The target was a putative steroid delta-isomerase domain protein from Bdellovibrionota.

Target sequence: MTTEQRVALVQGQLEAYNARDIEKFCSFYHADVTAYRLGQDVPFMVGMEAFRKSYGEKFKNTPDLHCTLKSRIVLNGKVLDEESVVPSGSHVVAIYDFKDGLIKDIWFVY

Starting minibinder sequence: SEEEKIVEKLSKSDNPEIRELVKQFKELMKIKERLGGKNIHSDPEFMAKFDEFQDLYNKLMKEHPKLLADFNFIVVNQFLAK

The predicted pose of the binder on its target:
Amino acid sequence: MTTEQRVALVQGQLEAYNARDIEKFCSFYHADVTAYRLGQDVPFMVGMEAFRKSYGEKFKNTPDLHCTLKSRIVLNGKVLDEESVVPSGSHVVAIYDFKDGLIKDIWFVY
Amino acid sequence: SEEEKIVEKLSKSDNPEIRELVKQFKELMKIKERLGGKNIHSDPEFMAKFDEFQDLYNKLMKEHPKLLADFNFIVVNQFLAK
């Protein structure tokens, strides 16, 4: 994958998130998508079924949901997005890695 | 609510570690409520208790993944996923 392709996947899921479009959001992710809190060995979300359910409920229940991209770093095949989310007030970094042309692994820094 | 029913059922589990997990979840929810929409991950009290919770949570998710599947969605939505 090129750098541009990696950024396009990450930008695409951000736009789908802000549109609360669950089908488009999930289309950017690998079937084996896995999410972690950075520093934890056990992921908190494994596989597309869990991923779709968790974000689907959030999109359905949070009509004012919005994620603002504050900064983006691209380094050694990973994309790191600093994000601020309303209404929760979350401020995180999401680190994305890729497999088979899709987002496969995510690490959240809190 | 459906989330309250899931939490209540687990609070009555025969497994004392699952009951402790639910107790710690409720403590975290009380802190989150007191923060009133402020970022929970910026609060030192929340994060210290969340780290303790996560150690027990990781252990129990490995041992009882199907039992805790619905609870996991609650934890992710409340504390982890953007």

All structures and binding effects described here were predicted by computation rather than measured in a laboratory.

The first step mutated the binder with Asn39Leu, and the predicted effect on binding was essentially nil. In its loop, Asn39 had rested against the target's Gly89 and Ser90. Leucine stayed against Gly89, left Ser90 and made a backbone-to-backbone hydrogen bond with target Ser88. Binder Lys38 and Lys62 also reached target Ser88 and Val42, respectively. The new contacts brought no net benefit, so the starting design remained the reference, the design on which each step was built and against which it was judged.

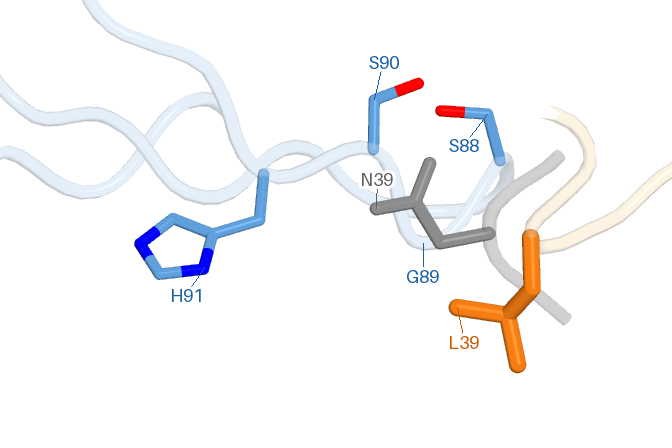
Asn39Leu beside target Ser88, Gly89 and Ser90, with the old side chain in gray, the new one in orange and the target's residues in blue. Each close-up shows one of several predicted models, with close polar atoms joined by dashes; the text goes by what most predictions agree on, which may be fewer bonds.

Introducing Asp70Tyr lowered predicted binding sharply. Asp70, in the binder's fourth helix, had only grazed target Lys53, and the mutant could not be placed on the target with confidence. Losing a negative charge near that lysine, or adding a bulky ring, may have mattered, but so faint a contact hardly explained so large a loss. The mutation was dropped.

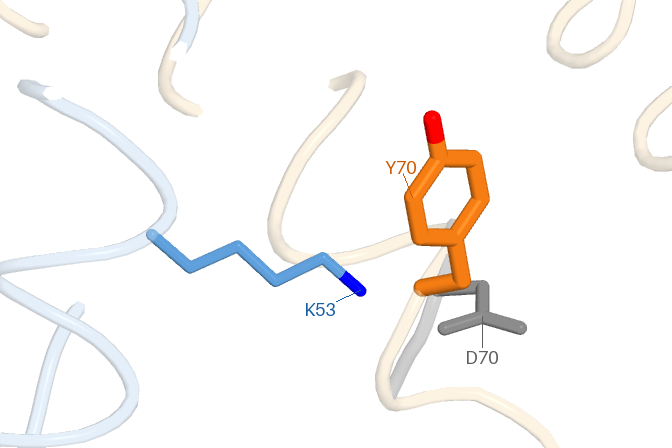
Asp70Tyr near target Lys53, with the variant laid onto the earlier design's pose.

Relative to the reference, Asp51Lys made the design a poorer predicted binder. Asp51, in the third helix, had formed a salt bridge with target Arg37, whereas lysine found no lasting partner, probably because like charges repel. Binder Gln54 and Asn58 also lost their hold on target Gln40. New hydrogen bonds near the binder's C-terminus did not compensate, and Asp51 stayed.

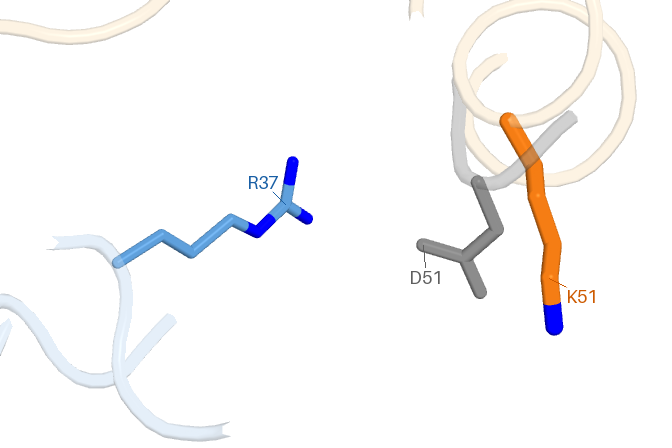
Asp51Lys next to target Arg37.

Under Asn39His, predicted affinity went up. Where asparagine had simply touched target Gly89 and Ser90, histidine lay against Gly89, hydrogen-bonded to its backbone and made a backbone-to-backbone bond with Ser88. Leucine had made that same Ser88 bond without benefit, so the polar ring's bond to Gly89 was the likelier source of the gain. This design became the reference.

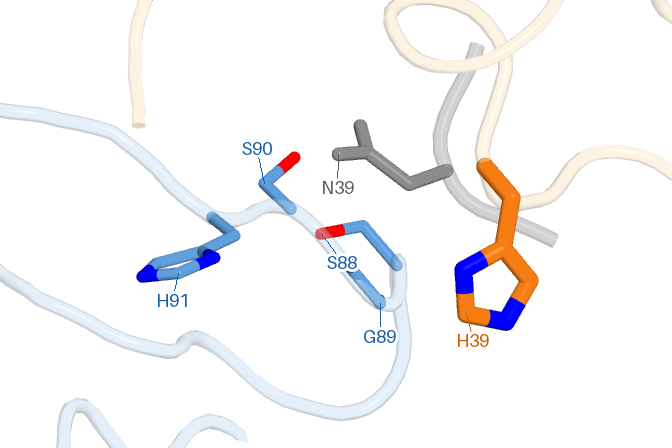
Asn39His alongside target Ser88, Gly89, Ser90 and His91.

Following Lys82Pro, the binder's computed affinity increased. The C-terminal lysine had been well connected, with a salt bridge to target Glu83, a hydrogen bond to Tyr96 and contact with Tyr17 and Phe108. Proline gave up the polar side-chain interactions, kept the backbone hydrogen bond to target Tyr17 and nestled against Val92 and Phe108. Binder Asn77 and Ala81 gained hydrogen bonds to target Ser54 and Lys58, respectively. A rigid, nonpolar ring plausibly suited this hydrophobic patch and steadied the tail. Pro82 was carried forward.

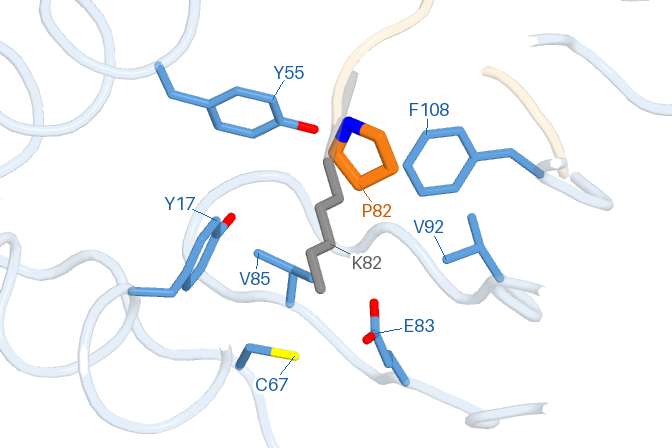
Lys82Pro among target Tyr17, Glu83, Val92 and Phe108.

The next step examined Leu80Trp, which diminished predicted binding. At this position in the fourth helix, both residues leaned on target Phe44 and Tyr110 and made a backbone hydrogen bond to Tyr110. The visible difference lay elsewhere, as binder Gln54 lost its hydrogen bond to target Arg37. The larger ring may have disturbed that neighborhood, and leucine was retained.

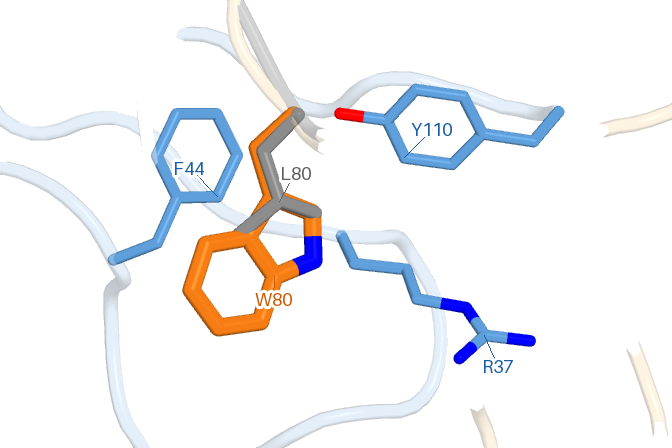
Leu80Trp with target Arg37, Phe44 and Tyr110.

The combined effect of Lys38Arg, Phe50Ile and Asn72Ile on predicted binding was strongly unfavorable. Beforehand, the binder's loop residue Lys38 had lain against target Ser88, while its helical residues Phe50 and Asn72 had just brushed target Arg37 and Phe44, respectively. The triple mutant had no reliable placement on the target, so there were no new contacts to interpret and no single mutation could be blamed. All three were discarded.

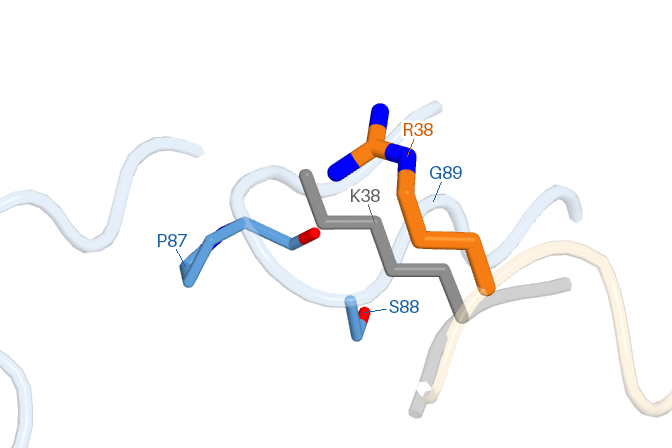
Lys38Arg near target Pro87, Ser88 and Gly89, with the variant superimposed on the earlier design's pose.

Introducing His41Asn was predicted to weaken binding greatly. Like histidine, asparagine at this loop position touched target Tyr110, and it even added a hydrogen bond to the backbone of target His91. However, binder Lys38 and His39 both lost their contacts with target Ser88. His41 may therefore have helped hold the loop in a useful shape, and it was kept.

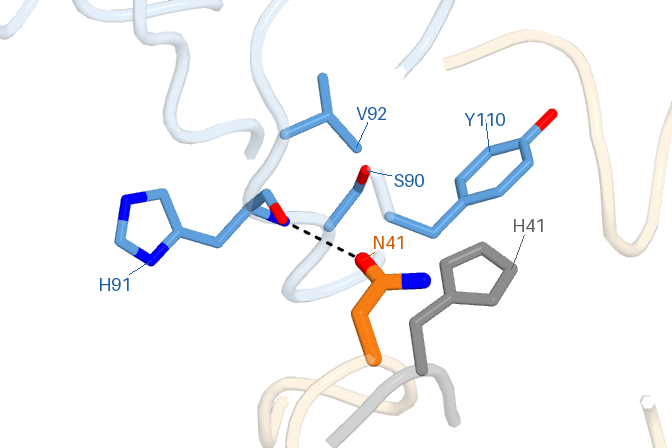
His41Asn beside target Ser90, His91, Val92 and Tyr110.

Compared with the reference, Lys38Ala, Asp51Tyr and Phe73Tyr together gave a far poorer predicted binder. Binder position 38 shifted its contact from target Ser88 to Gly89, and neighboring His39 lost its grip on both. Tyr51 offered target Arg37 a hydrogen bond in place of a salt bridge. In the fourth helix, Tyr73 still met target Lys53 and Ser54 but no longer Glu57. Any of these losses might have outweighed a new salt bridge between binder Asp70 and target Lys53. The set was rejected.

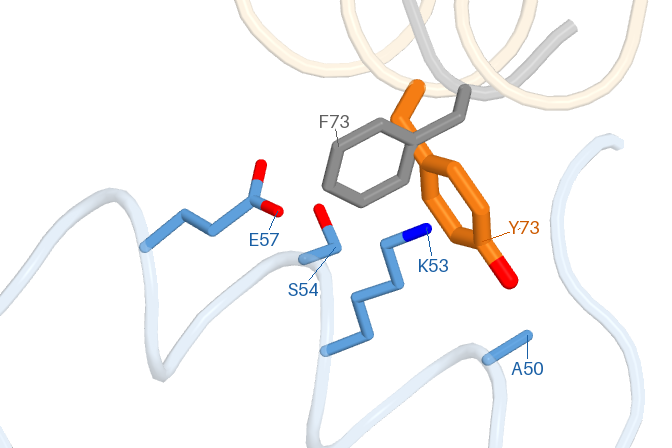
Phe73Tyr with target Ala50, Lys53, Ser54 and Glu57.

With Pro82Arg, modelled affinity held about steady. Arginine kept the backbone bond to target Tyr17 and the contact with Phe108, exchanged Val92 for Val85, and added a salt bridge to Glu83 and hydrogen bonds to Gln13 and Tyr96. Meanwhile, binder Phe73 slid from target Ser54 and Glu57 toward Ala50, and binder Asn77 lost its bond to target Ser54. Gains at the tail seemed to be offset along the helix, so proline remained.

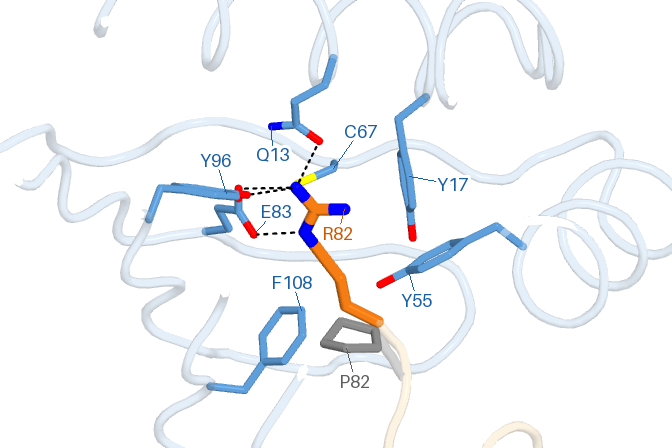
Pro82Arg among target Gln13, Tyr17, Glu83, Tyr96 and Phe108.

Predicted affinity was roughly maintained after Phe73Asp. The aromatic ring had lain across Lys53, Ser54 and Glu57 on a target helix, while aspartate made just a salt bridge to Lys53. On this polar surface, charge pairing was apparently worth about as much as the ring's broader contact. The reference kept Phe73.

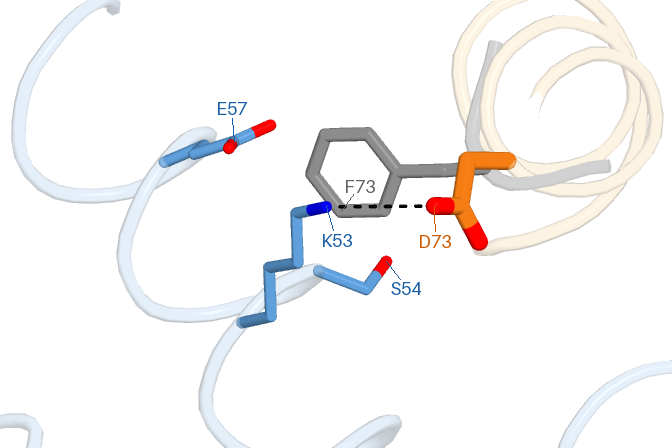
Phe73Asp beside target Lys53, Ser54 and Glu57.

Ala81Leu was examined next, and it enhanced predicted binding. Alanine, in the binder's tail, had contributed only a backbone hydrogen bond to target Lys58. Leucine preserved that bond and settled against target Met45, Ser54, Tyr55 and Lys58. Its longer hydrophobic side chain probably filled space that a methyl group had left open. The Leu81 design became the reference.

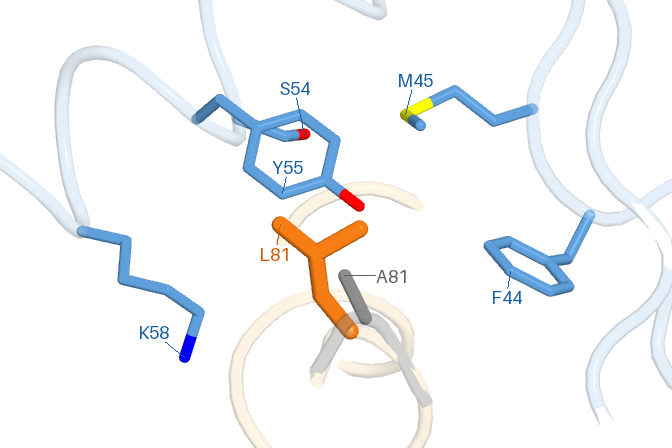
Ala81Leu with target Met45, Ser54, Tyr55 and Lys58.

Tried on this new reference, Leu80Trp had an unfavorable predicted effect on binding. Tryptophan reproduced leucine's contacts with target Phe44 and Tyr110, including the backbone hydrogen bond, and binder Asn77 gained a contact with target Ser54. These contacts did not explain the decline, and the mutation was set aside.

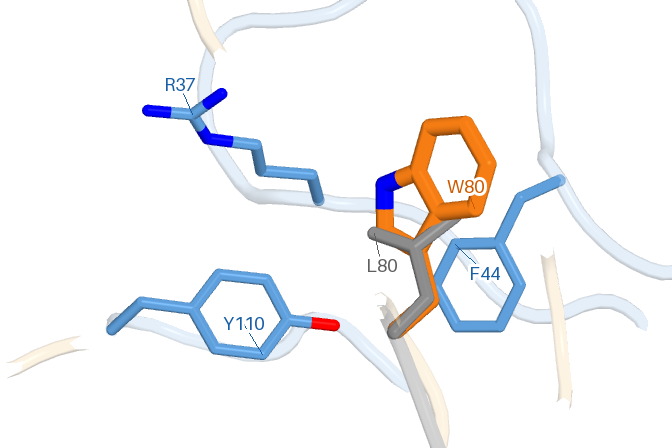
Leu80Trp near target Arg37, Phe44 and Tyr110.

Introducing Ser42Ala left predicted binding essentially intact. Neither serine nor alanine at this binder loop position made persistent contact with the target, so the hydroxyl group seemed to matter little. The reference was unchanged.

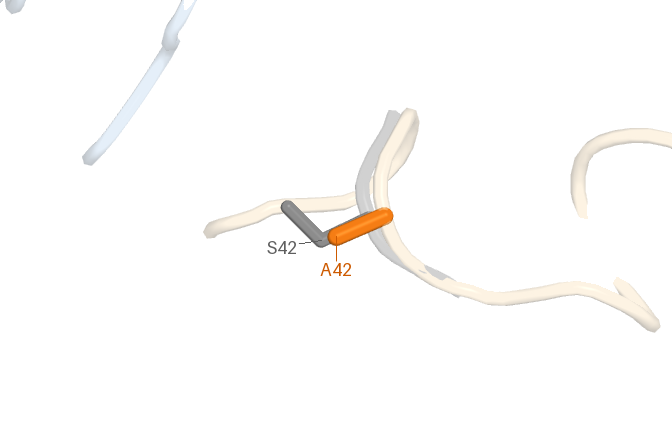
Ser42Ala, with no target residue close enough to be drawn.

Relative to the reference, Leu81Phe produced a weaker predicted binder. Phenylalanine kept the backbone bond to target Lys58 but no longer nestled against that residue. It still touched target Met45, Ser54 and Tyr55, and also reached Ala35, Phe44, Phe51 and Phe108. Touching more residues need not mean fitting better, and the rigid ring may have crowded a space that suited leucine. Leu81 stayed.

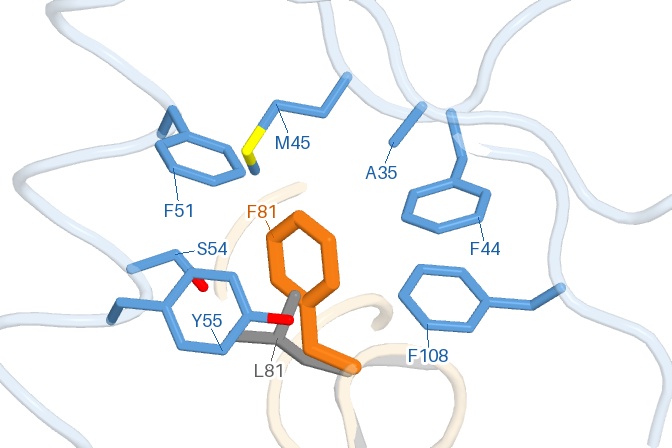
Leu81Phe among target Ala35, Phe44, Met45, Phe51, Tyr55 and Phe108.

Under Lys38Ile, Asn77Gln and Leu80Trp together, predicted affinity rose. Ile38 touched target Ser88 as lysine had, and Trp80 retained leucine's contacts with target Phe44 and Tyr110. In the fourth helix, Asn77 had only skimmed target Ser54, but the longer glutamine hydrogen-bonded to its backbone and lay against Glu57. Binder Tyr57 also gained contact with target Phe44. Glutamine's reach was a plausible contributor, though no variant isolated it, and tryptophan, unfavorable alone, may have been either helpful or merely tolerated here. All three mutations were kept.

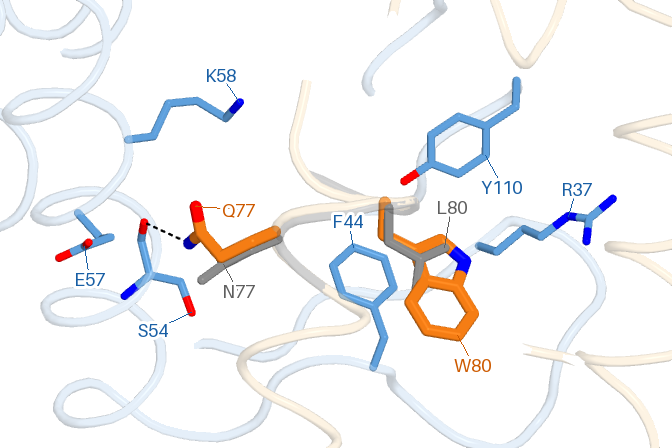
Leu80Trp and Asn77Gln with target Phe44, Ser54, Glu57 and Tyr110.

That design was the best overall, with a confidently modelled interface and far better predicted binding than the start. It carried Lys38Ile, Asn39His, Asn77Gln, Leu80Trp, Ala81Leu and Lys82Pro.

Final sequence: SEEEKIVEKLSKSDNPEIRELVKQFKELMKIKERLGGIHIHSDPEFMAKFDEFQDLYNKLMKEHPKLLADFNFIVVQQFWLP

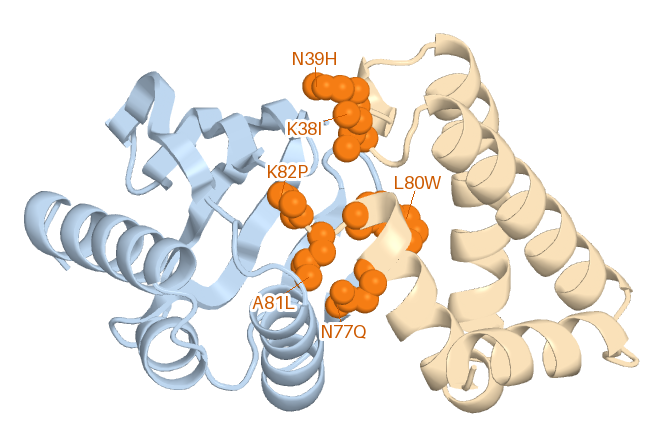
The whole final complex, with the target in pale blue, the binder in pale orange and the side chains that differ from the start as orange spheres.

Against this target, the predictions favored a binder anchored by its loop, its third and fourth helices and its tail. In the loop, they favored histidine at 39 against target Ser88 and Gly89, and histidine at 41 beside target Tyr110. In the third helix, they favored an acidic residue at 51 facing target Arg37, with binder Gln54 and Asn58 meeting target Gln40.

In the fourth helix, position 73 accepted either phenylalanine or aspartate near target Lys53. Position 80 presented a hydrophobic side chain to target Phe44 and Tyr110, with tryptophan favored only in the company of Ile38 and Gln77. The tail did best with a medium-sized hydrophobic residue, leucine, at 81 and with proline at 82, where arginine did about as well.

The predictions argued against lysine at binder position 51, asparagine at 41, tyrosine at 70, phenylalanine at 81 and tryptophan introduced alone at 80. Changes that pulled the binder's loop away from target Ser88 also fared badly, even when they added contacts elsewhere.